The target is small ribosomal subunit protein uS9, from bacteria.

Target sequence: MPKFKKNNNKKIEKLPTSDCFYSVGRRKTAIAQVRLYKGKGDIFVNNKNAKDYFPEAFYTKLIEPLSDLSFQGKYDIYALVLGGGLSSQADAIKLGISRSLLKENPELKATLKKSKFLTRDSRVVERKKPGRKKARKSPQWAKR

Starting minibinder: EEEEDALALAFFQIILYAVEEDGGNLEKVAKQMVEDLDDEDYRIIKDLAAALAEEGDEKNAQIIKFVYQLLEEFRAQQ

The two are predicted to dock like this:
């Protein structure tokens, strides 16, 4: 069985047709893609309302870049998040929201940095060197 | 290894979803992601392309490989 298989059950099926501000956020092993649109404050995660996907504490955390900047009700957000636990997923989306806000309005950079909304916190606990990591893998399959 | 495989799987799915959402426009996908990735992410995506080819999934291996090549090109322009 292939180790890497696309899981169509998490695909975002109903994206707006207007332009968006796309970003990627990561926390530990959780990775989120965030698409930010001008809108009325709807936030969707993995095809569910974010309030239905996350416990209230995690939801409150992920919207901090919006609530702290008084942007409630101004944006619709469509997030697809994979990997990690719910807390890490919320952090990944939070970083993605912050990055998308910055892409829409670069003047927010100082404010977002001061609040630490643009900082990926901890990296994955155990770091691996780039390139070859195990002797059993032959160079001939990847390189000449 | 297990954490790297989990990250690679998540990147595989995120990239393919983005490609599908943007109508197969690999340049748009890479340009949208380029500034959000660190060196570890780039390495994982590069190794992912090789791993997909090793598994015999040449179609997706080529997609990931092209996205990686575009990411490196756009990163060099920043």
């Amino acid at each position: 069985m292939p180790k890497f298989k696309k899981n169509n059950n998490k695909k975002i099926e109903k994206l707006p047709t207007s332009d968006c501000f796309y970003s990627v956020g990561r926390r530990k092993t959780a990775i989120a893609q965030v698409r930010l649109y001008k809108g009325k404050g709807d936030i969707f995660v993995n095809n569910k309302n974010a309030k239905d996907y996350f416990p209230e504490a995690f939801y409150t955390k992920l919207i901090e870049p919006l609530s702290d900047l008084s942007f409630q009700g101004k944006y619709d957000i469509y997030a697809l998040v994979l990997g990690g636990g719910l807390s890490s997923q919320a952090d990944a989306i939070k970083l993605g929201i912050s990055r998308s806000l910055l892409k829409e309005n670069p003047e927010l950079k100082a404010t977002l940095k001061k609040s630490k909304f643009l900082t990926r916190d901890s990296r994955v606990v155990e770091r691996k060197k780039p390139g070859r990591k195990k002797a059993r893998k032959s160079p001939q399959w990847a390189k000449r | 290894e297990e954490e790297e495989d989990a990250l690679a799987l998540a990147f595989f799915q995120i990239i393919l979803y983005a490609v599908e959402e943007d109508g197969g426009n690999l340049e748009k996908v890479a340009k949208q992601m380029v500034e959000d990735l660190d060196d570890e992410d780039y390495r994982i995506i590069k190794d992912l392309a090789a791993a997909l080819a090793e598994e015999g999934d040449e179609k997706n291996a080529q997609i990931i490989k092209f996205v990686y090549q575009l990411l490196e090109e756009f990163r060099a322009q920043q």

Every structure and every verdict on binding here comes from a computed prediction of the interface, not from a measurement.

## Mutant 1: D5E, E54Q, I63T

With D5E, E54Q and I63T, the design is expected to be a stronger binder. Glu5, in the binder's first helix, keeps the salt bridge to target Lys3 and, being one carbon longer, also reaches Trp141. Gln54 in helix 3 gains packing and a backbone hydrogen bond with target Arg144, while position 63 stays off the interface. The added contacts plausibly explain the gain. This mutant becomes the parent, the best design so far, on which further swaps are made.

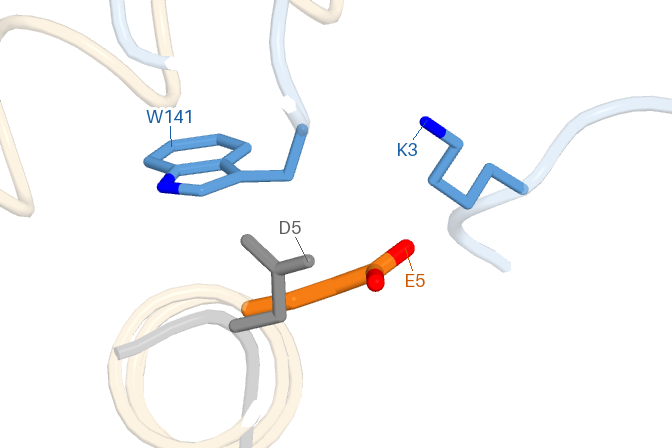
D5E beside target Lys3 and Trp141, with the old side chain in gray, the new one in orange and target residues in blue. These views use one predicted model apiece and draw its polar contacts as dashes; the text goes by what most predictions agree on, which may be fewer bonds.

## Mutant 2: A6L, Q13L, E35D

A6L, Q13L and E35D give a poorer predicted binder, so the parent stays. The binder's Gln13 hydrogen-bonds to the target backbone at Lys5 and Asn7; leucine still touches Lys6 and Leu82, but its side chain cannot make those bonds. In helix 2, the shorter Asp35 loses the salt bridge to target Lys103, and Leu6 finds no lasting contact to compensate.

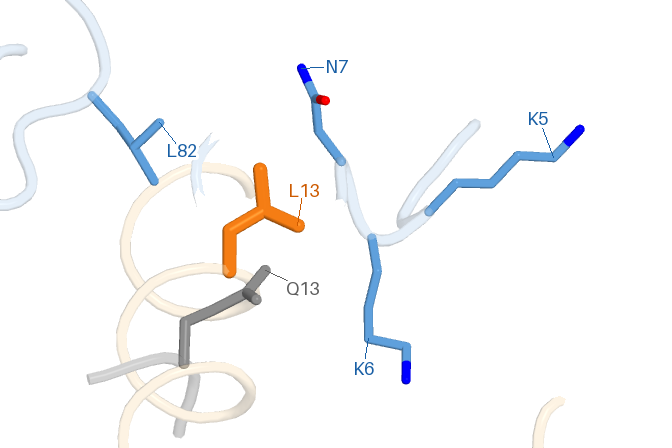
Q13L with target Lys5, Lys6, Asn7 and Leu82.

## Mutant 3: L7E, F12Y, Q32L, D47G

The mutant carrying L7E, F12Y, Q32L and D47G is expected to be a much weaker binder and is dropped. Glu7 gains a salt bridge to target Arg26 but gives up hydrophobic contact with Ile31. Tyr12, just a hydroxyl larger than phenylalanine, loses its hold on target Phe4, Lys5 and Lys6. Leu32 preserves the old contacts, while Gly47 only grazes target Trp141. Lost packing along helix 1 is a likely cause.

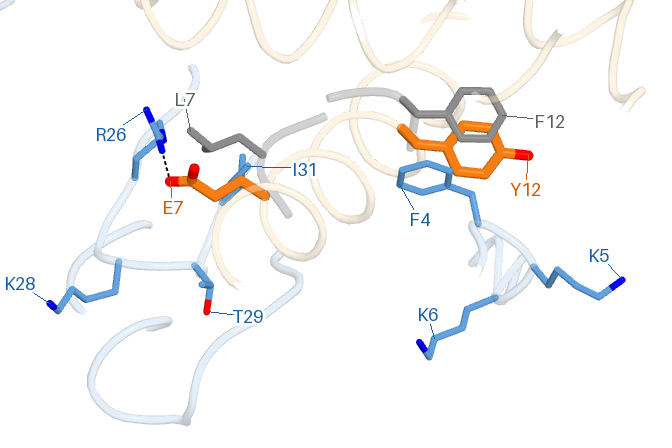
L7E and F12Y with target residues including Phe4, Lys6, Arg26 and Ile31.

## Mutant 4: E4L, E20G, M33F

Combining E4L, E20G and M33F makes a far poorer predicted binder, and none is kept. Gly20 cannot replace the glutamate's salt bridges to target Lys6 and Lys11, and glycine also tends to loosen a helix. Leu4 loses touch with target Trp141. Phe33 rests on target Tyr22 and Val24 as methionine did, so the contacts point more toward the other two swaps.

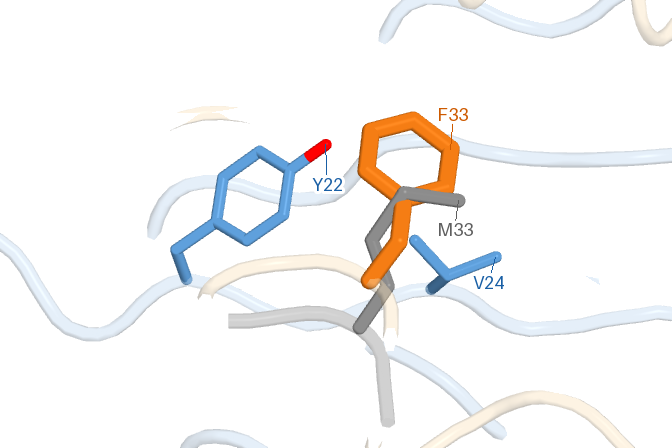
M33F beside target Tyr22 and Val24.

## Mutant 5: E5L, F11L, D38F

After E5L, F11L and D38F, the design is expected to be a weaker binder, leaving the parent in place. The binder's loop residue Asp38 pairs with target Arg26 and Arg120, whereas phenylalanine merely leans on Arg26. Leu5 lets go of target Lys3 and Trp141, though Leu11 still meets Ile31. Removing acids from opposite such a basic surface may be the cost.

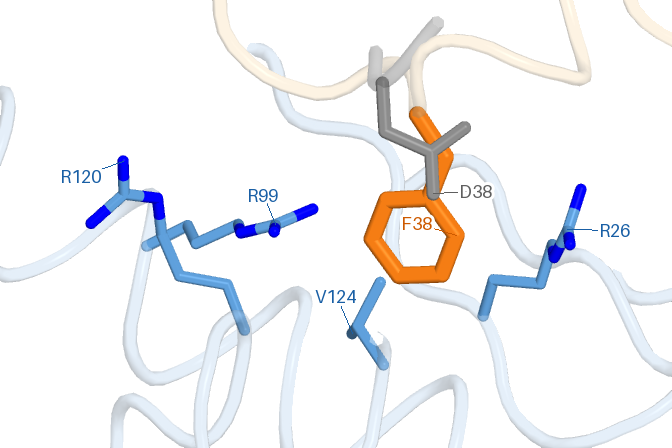
D38F with target Arg26, Arg99, Arg120 and Val124.

## Mutant 6: F11M, F12V, E21D

F11M, F12V and E21D yield a much poorer predicted binder and are set aside. The small Val12 loses the ring's contacts with target Phe4, Lys5 and Lys6. Asp21 gives up a salt bridge to target Arg35 and a hydrogen bond to Gln33, while Met11 stays against Ile31. The binder also shifts on the target, making the loss hard to pin on one swap.

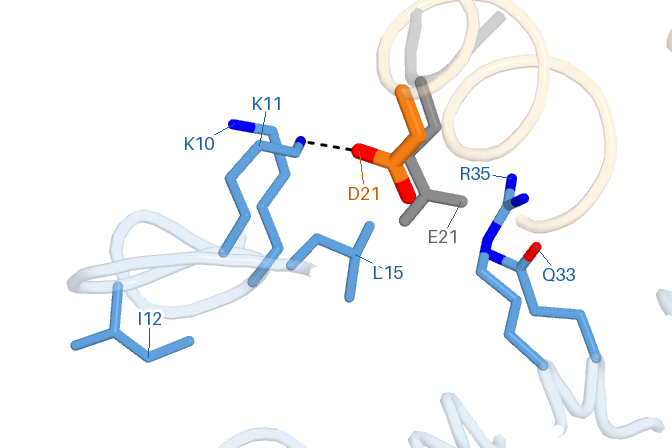
E21D among target residues including Lys11, Leu15, Gln33 and Arg35.

## Mutant 7: Y17L, E20D, E35Y, D38E

This mutant combines Y17L, E20D, E35Y and D38E, and is expected to be a weaker binder. Leu17 lacks the tyrosine's hydrogen bond to the backbone of target Asn7 and its packing against Leu80. Each remaining swap costs a salt bridge to the target: Lys11 for Asp20, Lys103 for Tyr35 and Arg26 for Glu38. Keeping a charge evidently does not guarantee keeping its partners. The parent is unchanged.

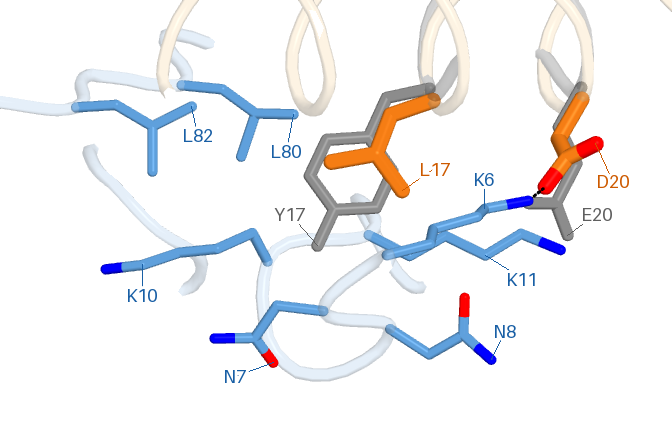
Y17L and E20D with target residues including Lys6, Asn7, Lys11 and Leu80.

## Mutant 8: A8Q, F11Y, D47N, L48A

A8Q, F11Y, D47N and L48A produce a better predicted binder, which becomes the parent. Tyr11 sits on target Ile31 as phenylalanine did, and the binder's Tyr17 gains a hydrogen bond to the backbone of target Asn8. Yet Gln8 only brushes target Phe4, Ala48 leaves it, and several contacts with Trp141 vanish, including that of binder position 47. The contacts do not readily explain this gain.

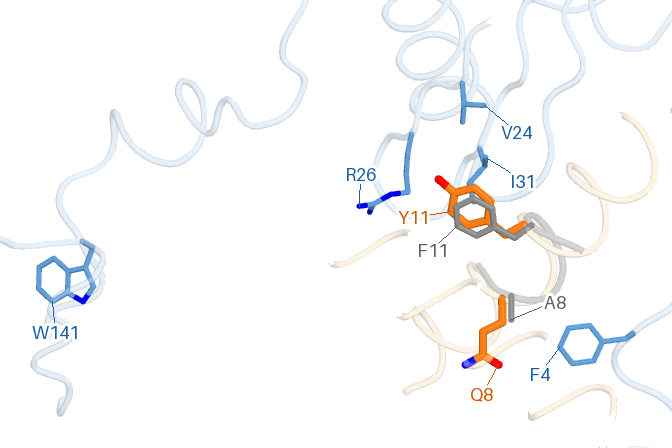
F11Y and A8Q with target Phe4, Val24, Arg26, Ile31 and Trp141.

## Mutant 9: Y11E, Q13N, L52K

With Y11E, Q13N and L52K, the design is expected to be a far weaker binder and is discarded. Glu11 still touches target Ile31, but puts a charge where an aromatic ring met that hydrophobic side chain. Asn13 scarcely reaches target Leu82, Lys52 leaves target Phe4, and the binder moves. Poorer cover of these greasy residues is a reasonable explanation.

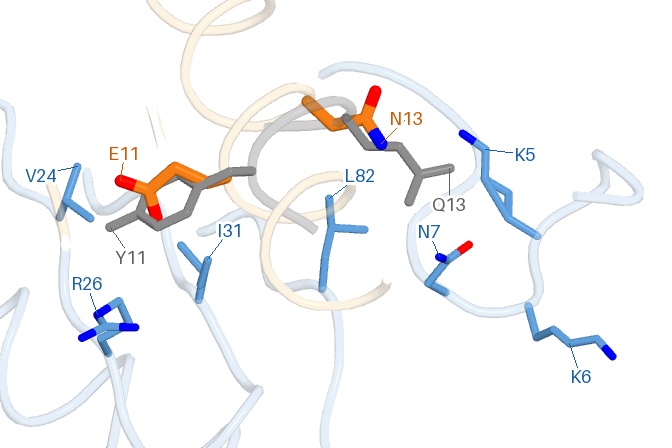
Y11E and Q13N with target residues including Val24, Arg26, Ile31 and Leu82.

## Mutant 10: I14H, E20D, D36S, D57V

I14H, E20D, D36S and D57V make a much poorer predicted binder, so the parent stands. In a shifted pose, His14 touches more of the target than isoleucine did and hydrogen-bonds to the backbone of Ile31, but a polar ring may suit this largely hydrophobic patch badly. Asp20 and Ser36 lose salt bridges to target Lys11 and Lys103, respectively. Val57 makes no steady contact.

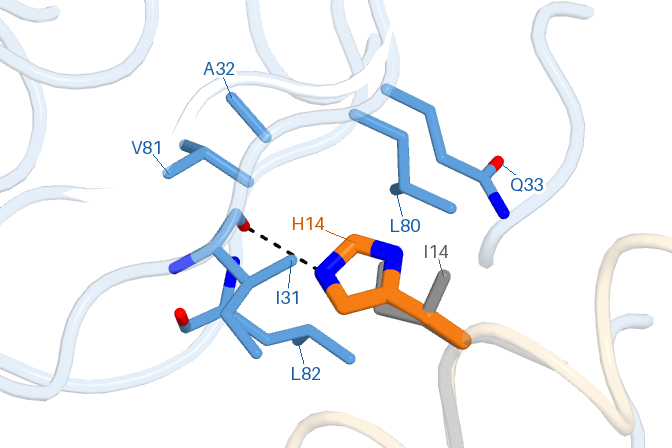
I14H with target residues including Ile31, Gln33, Leu80 and Leu82, the old binder overlaid on the new pose.

## Mutant 11: L9Q, A10G, L16A

The result of L9Q, A10G and L16A is a comparable predicted binder, and the parent is retained. Gln9 stays against target Phe4 and adds a hydrogen bond to the backbone of Lys5. Gly10, lacking alanine's methyl group, nearly loses contact with target Ile31 and Leu82, so gain and loss may cancel. Binder position 16 has no steady partner before or after.

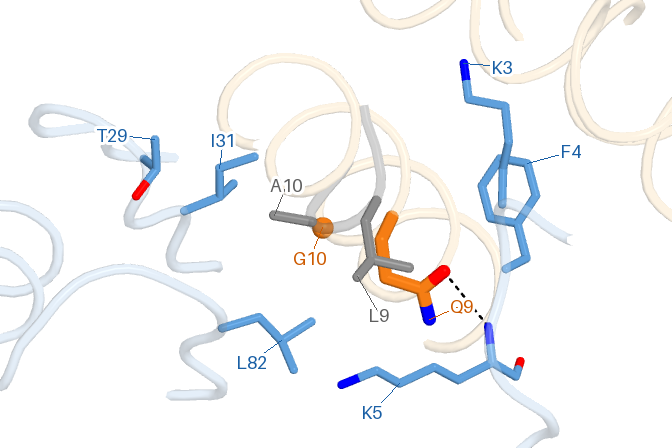
L9Q and A10G with target residues including Phe4, Lys5, Ile31 and Leu82.

## Mutant 12: A6L, L7S, Q32I, D41E

A mutant with A6L, L7S, Q32I and D41E is expected to be a much weaker binder and goes no further. It cannot be placed reliably on the target, so only the old contacts offer clues. In the parent, Ala6 and Leu7 cover target Thr29, with Leu7 also on Ile31; Gln32 meets target Tyr22, and Asp41 pairs with target Arg26. Disturbing three helices at once may be too much.

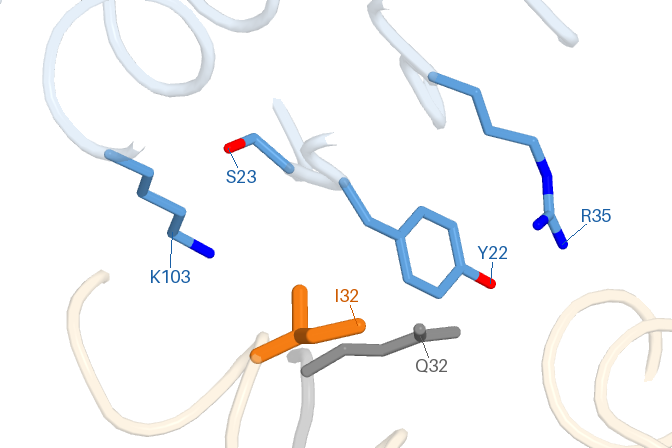
Q32I with target Tyr22, Ser23, Arg35 and Lys103.

## Mutant 13: Y17N, E21F, D22G

Y17N, E21F and D22G leave the design about as good a predicted binder as the parent, which stays. The pose shifts, and Asn17 trades contacts with target Asn8, Lys10 and Lys11 for a hydrogen bond to Gln33. Phe21 still lies against target Leu15 and Arg35. Binder positions 21 and 22 both lose their salt bridges to that arginine, suggesting these are dispensable or compensated here.

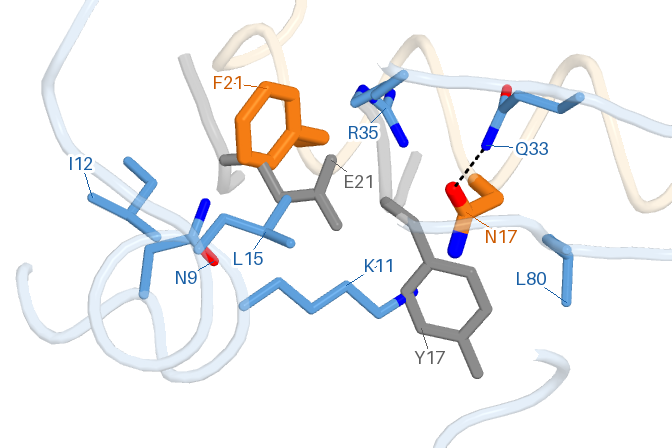
Y17N and E21F with target residues including Leu15, Gln33, Arg35 and Leu80.

## Mutant 14: E3M, E5W, Y11Q, L16F

Together, E3M, E5W, Y11Q and L16F give a far poorer predicted binder and are not kept. No trustworthy arrangement of the complex emerges. In the parent, Glu3 touches target Thr29 and Tyr11 covers target Ile31, while positions 5 and 16 make little or no contact. Losing the ring at 11 fits the earlier setbacks, though the bulky newcomers could also matter.

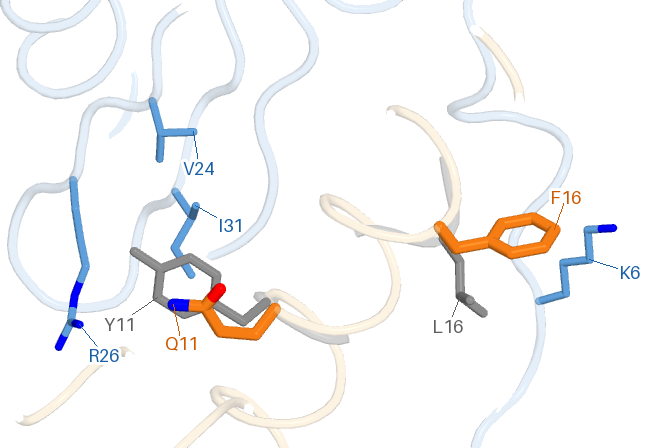
Y11Q and L16F with target Lys6, Val24, Arg26 and Ile31.

## Mutant 15: Q8M, Y11W, Y17N, E40D

With Q8M, Y11W, Y17N and E40D, the mutant is expected to be about as strong a binder as the parent and does not replace it. Trp11 spans target Ile31 and Val24, supporting the idea that this position suits aromatic rings, although the binder's Met33 loses Val24. Asn17 retains only target Leu80, Asp40 slips out of its salt bridge with target Arg26, and Met8 has no steady partner.

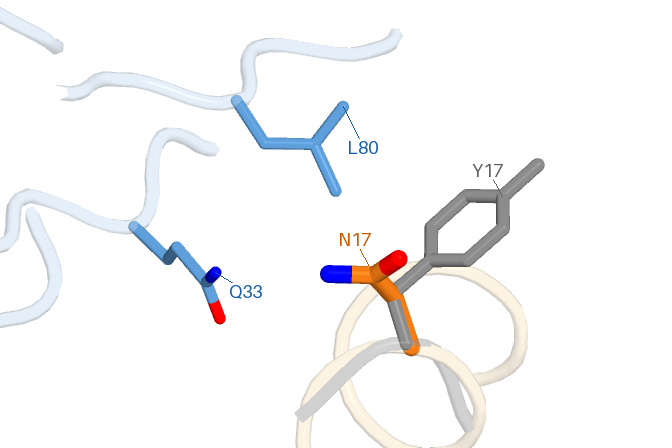
Y17N beside target Gln33 and Leu80, with the old binder superimposed on the new pose.

## Mutant 16: E5Y, E35Q, D57E

E5Y, E35Q and D57E amount to an equivalent predicted binder, so the parent carries on. Tyr5 settles against target Pro2 and Phe4, and Glu57 reaches target Lys5, but the binder's Glu20 loses its salt bridge to Lys11. Glu35 hardly touches target Lys103 in this parent, which may be why removing its charge is tolerated.

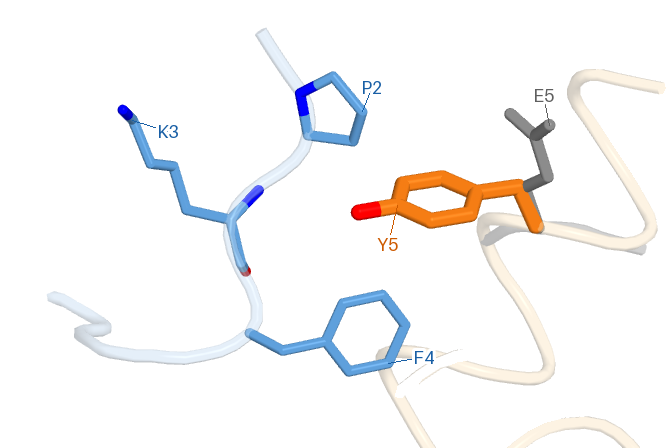
E5Y with target Pro2, Lys3 and Phe4, the old binder overlaid on the new pose.

## Mutant 17: Q13N, I14V, A18Q

Introducing Q13N, I14V and A18Q makes a much poorer predicted binder, which is dropped. Val14, one carbon smaller than isoleucine, loses target Leu80 and Leu82. Asn13 gains a hydrogen bond to the backbone of target Asn7, and Gln18 bonds to target Gln33 and Arg35, while the binder's Glu21 loses its bond to Gln33. The new polar contacts apparently cannot make up for thinner hydrophobic packing.

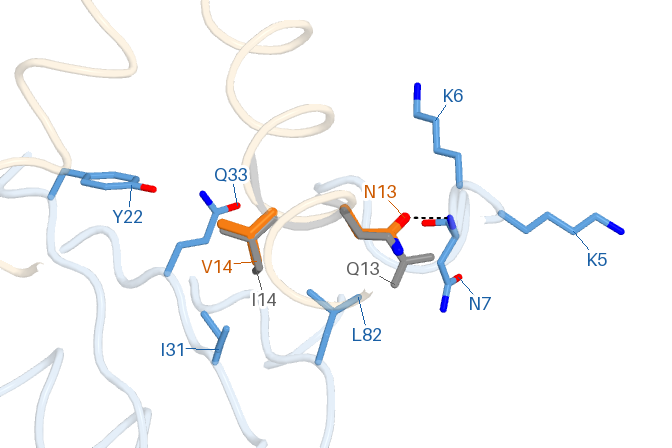
I14V and Q13N with target residues including Asn7, Ile31, Gln33 and Leu82.

## Mutant 18: E1G, A6E, Y17D

The mutant bearing E1G, A6E and Y17D is expected to be a stronger binder and becomes the parent. Glu6 hydrogen-bonds to target Thr29 and the backbone of Gly84. Asp17 forms salt bridges with target Lys10 and Arg35 and a hydrogen bond with Gln33, taking over the last two from the binder's Glu21. Gly1 has no steady contact. Since mutants with neutral Asn17 only match their parent, the charge may help, but Glu6 could equally be responsible.

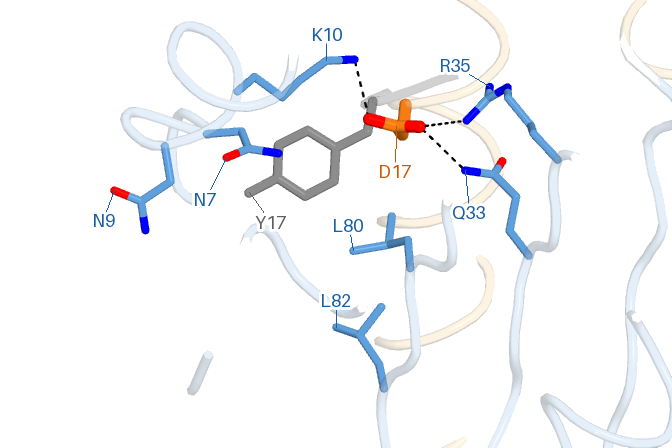
Y17D with target residues including Lys10, Gln33, Arg35 and Leu80.

## Mutant 19: E3L, E20Q, E40P

E3L, E20Q and E40P result in a poorer predicted binder and are left behind. Leu3 still touches target Thr29, but the binder's Glu6 loses its hold there. Gln20 forfeits a salt bridge to target Lys10, and Pro40 in helix 3 gives up the one to target Arg26. Lost charge pairing is a likely contributor.

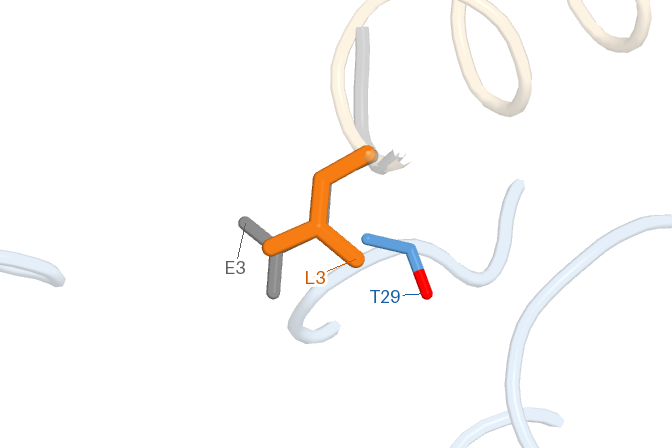
E3L beside target Thr29.

## The final design

Mutant 18 is the best overall and a far better predicted binder than the start. It carries D5E, E54Q and I63T from mutant 1, A8Q, F11Y, D47N and L48A from mutant 8, and its own E1G, A6E and Y17D.

Final sequence: GEEEEELQLAYFQIILDAVEEDGGNLEKVAKQMVEDLDDEDYRIIKNAAAALAQEGDEKNAQTIKFVYQLLEEFRAQQ

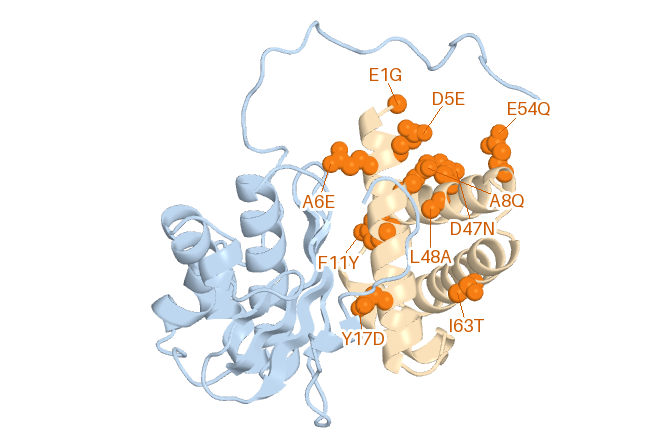
The final complex, with the target in pale blue, the binder in pale orange and side chains that differ from the start as orange spheres.

## What this target wants

The predictions favor a hydrophobic helix face surrounded by acids, though swaps always come in groups, so each position's preference is an inference. On the binder, Leu7, Ala10, an aromatic ring at 11 and Ile14 cover the target's strands around Ile31 and Leu82. Gln13 also meets target Leu82, Phe12 holds target Phe4, and Met33 lies on target Tyr22 and Val24.

Around that core, the favored binder has Glu6 hydrogen-bonding to the target's loops, Asp17 and Glu20 facing target Lys10, and Asp17 also reaching Arg35. Its Asp36 engages target Val24, Arg99 and Lys103, while Asp38, Glu40 and Asp41 cluster at target Arg26 and Arg120.

In the binder, the predictions argue against polar replacements at 7 or 14, shrinking Ile14, removing the ring at 11, replacing Phe12 or Gln13, and shortening or neutralizing Glu20. They also favor leaving the aspartates at 36, 38 and 41 alone. Extra hydrogen bonds look most useful when the hydrophobic core stays largely intact.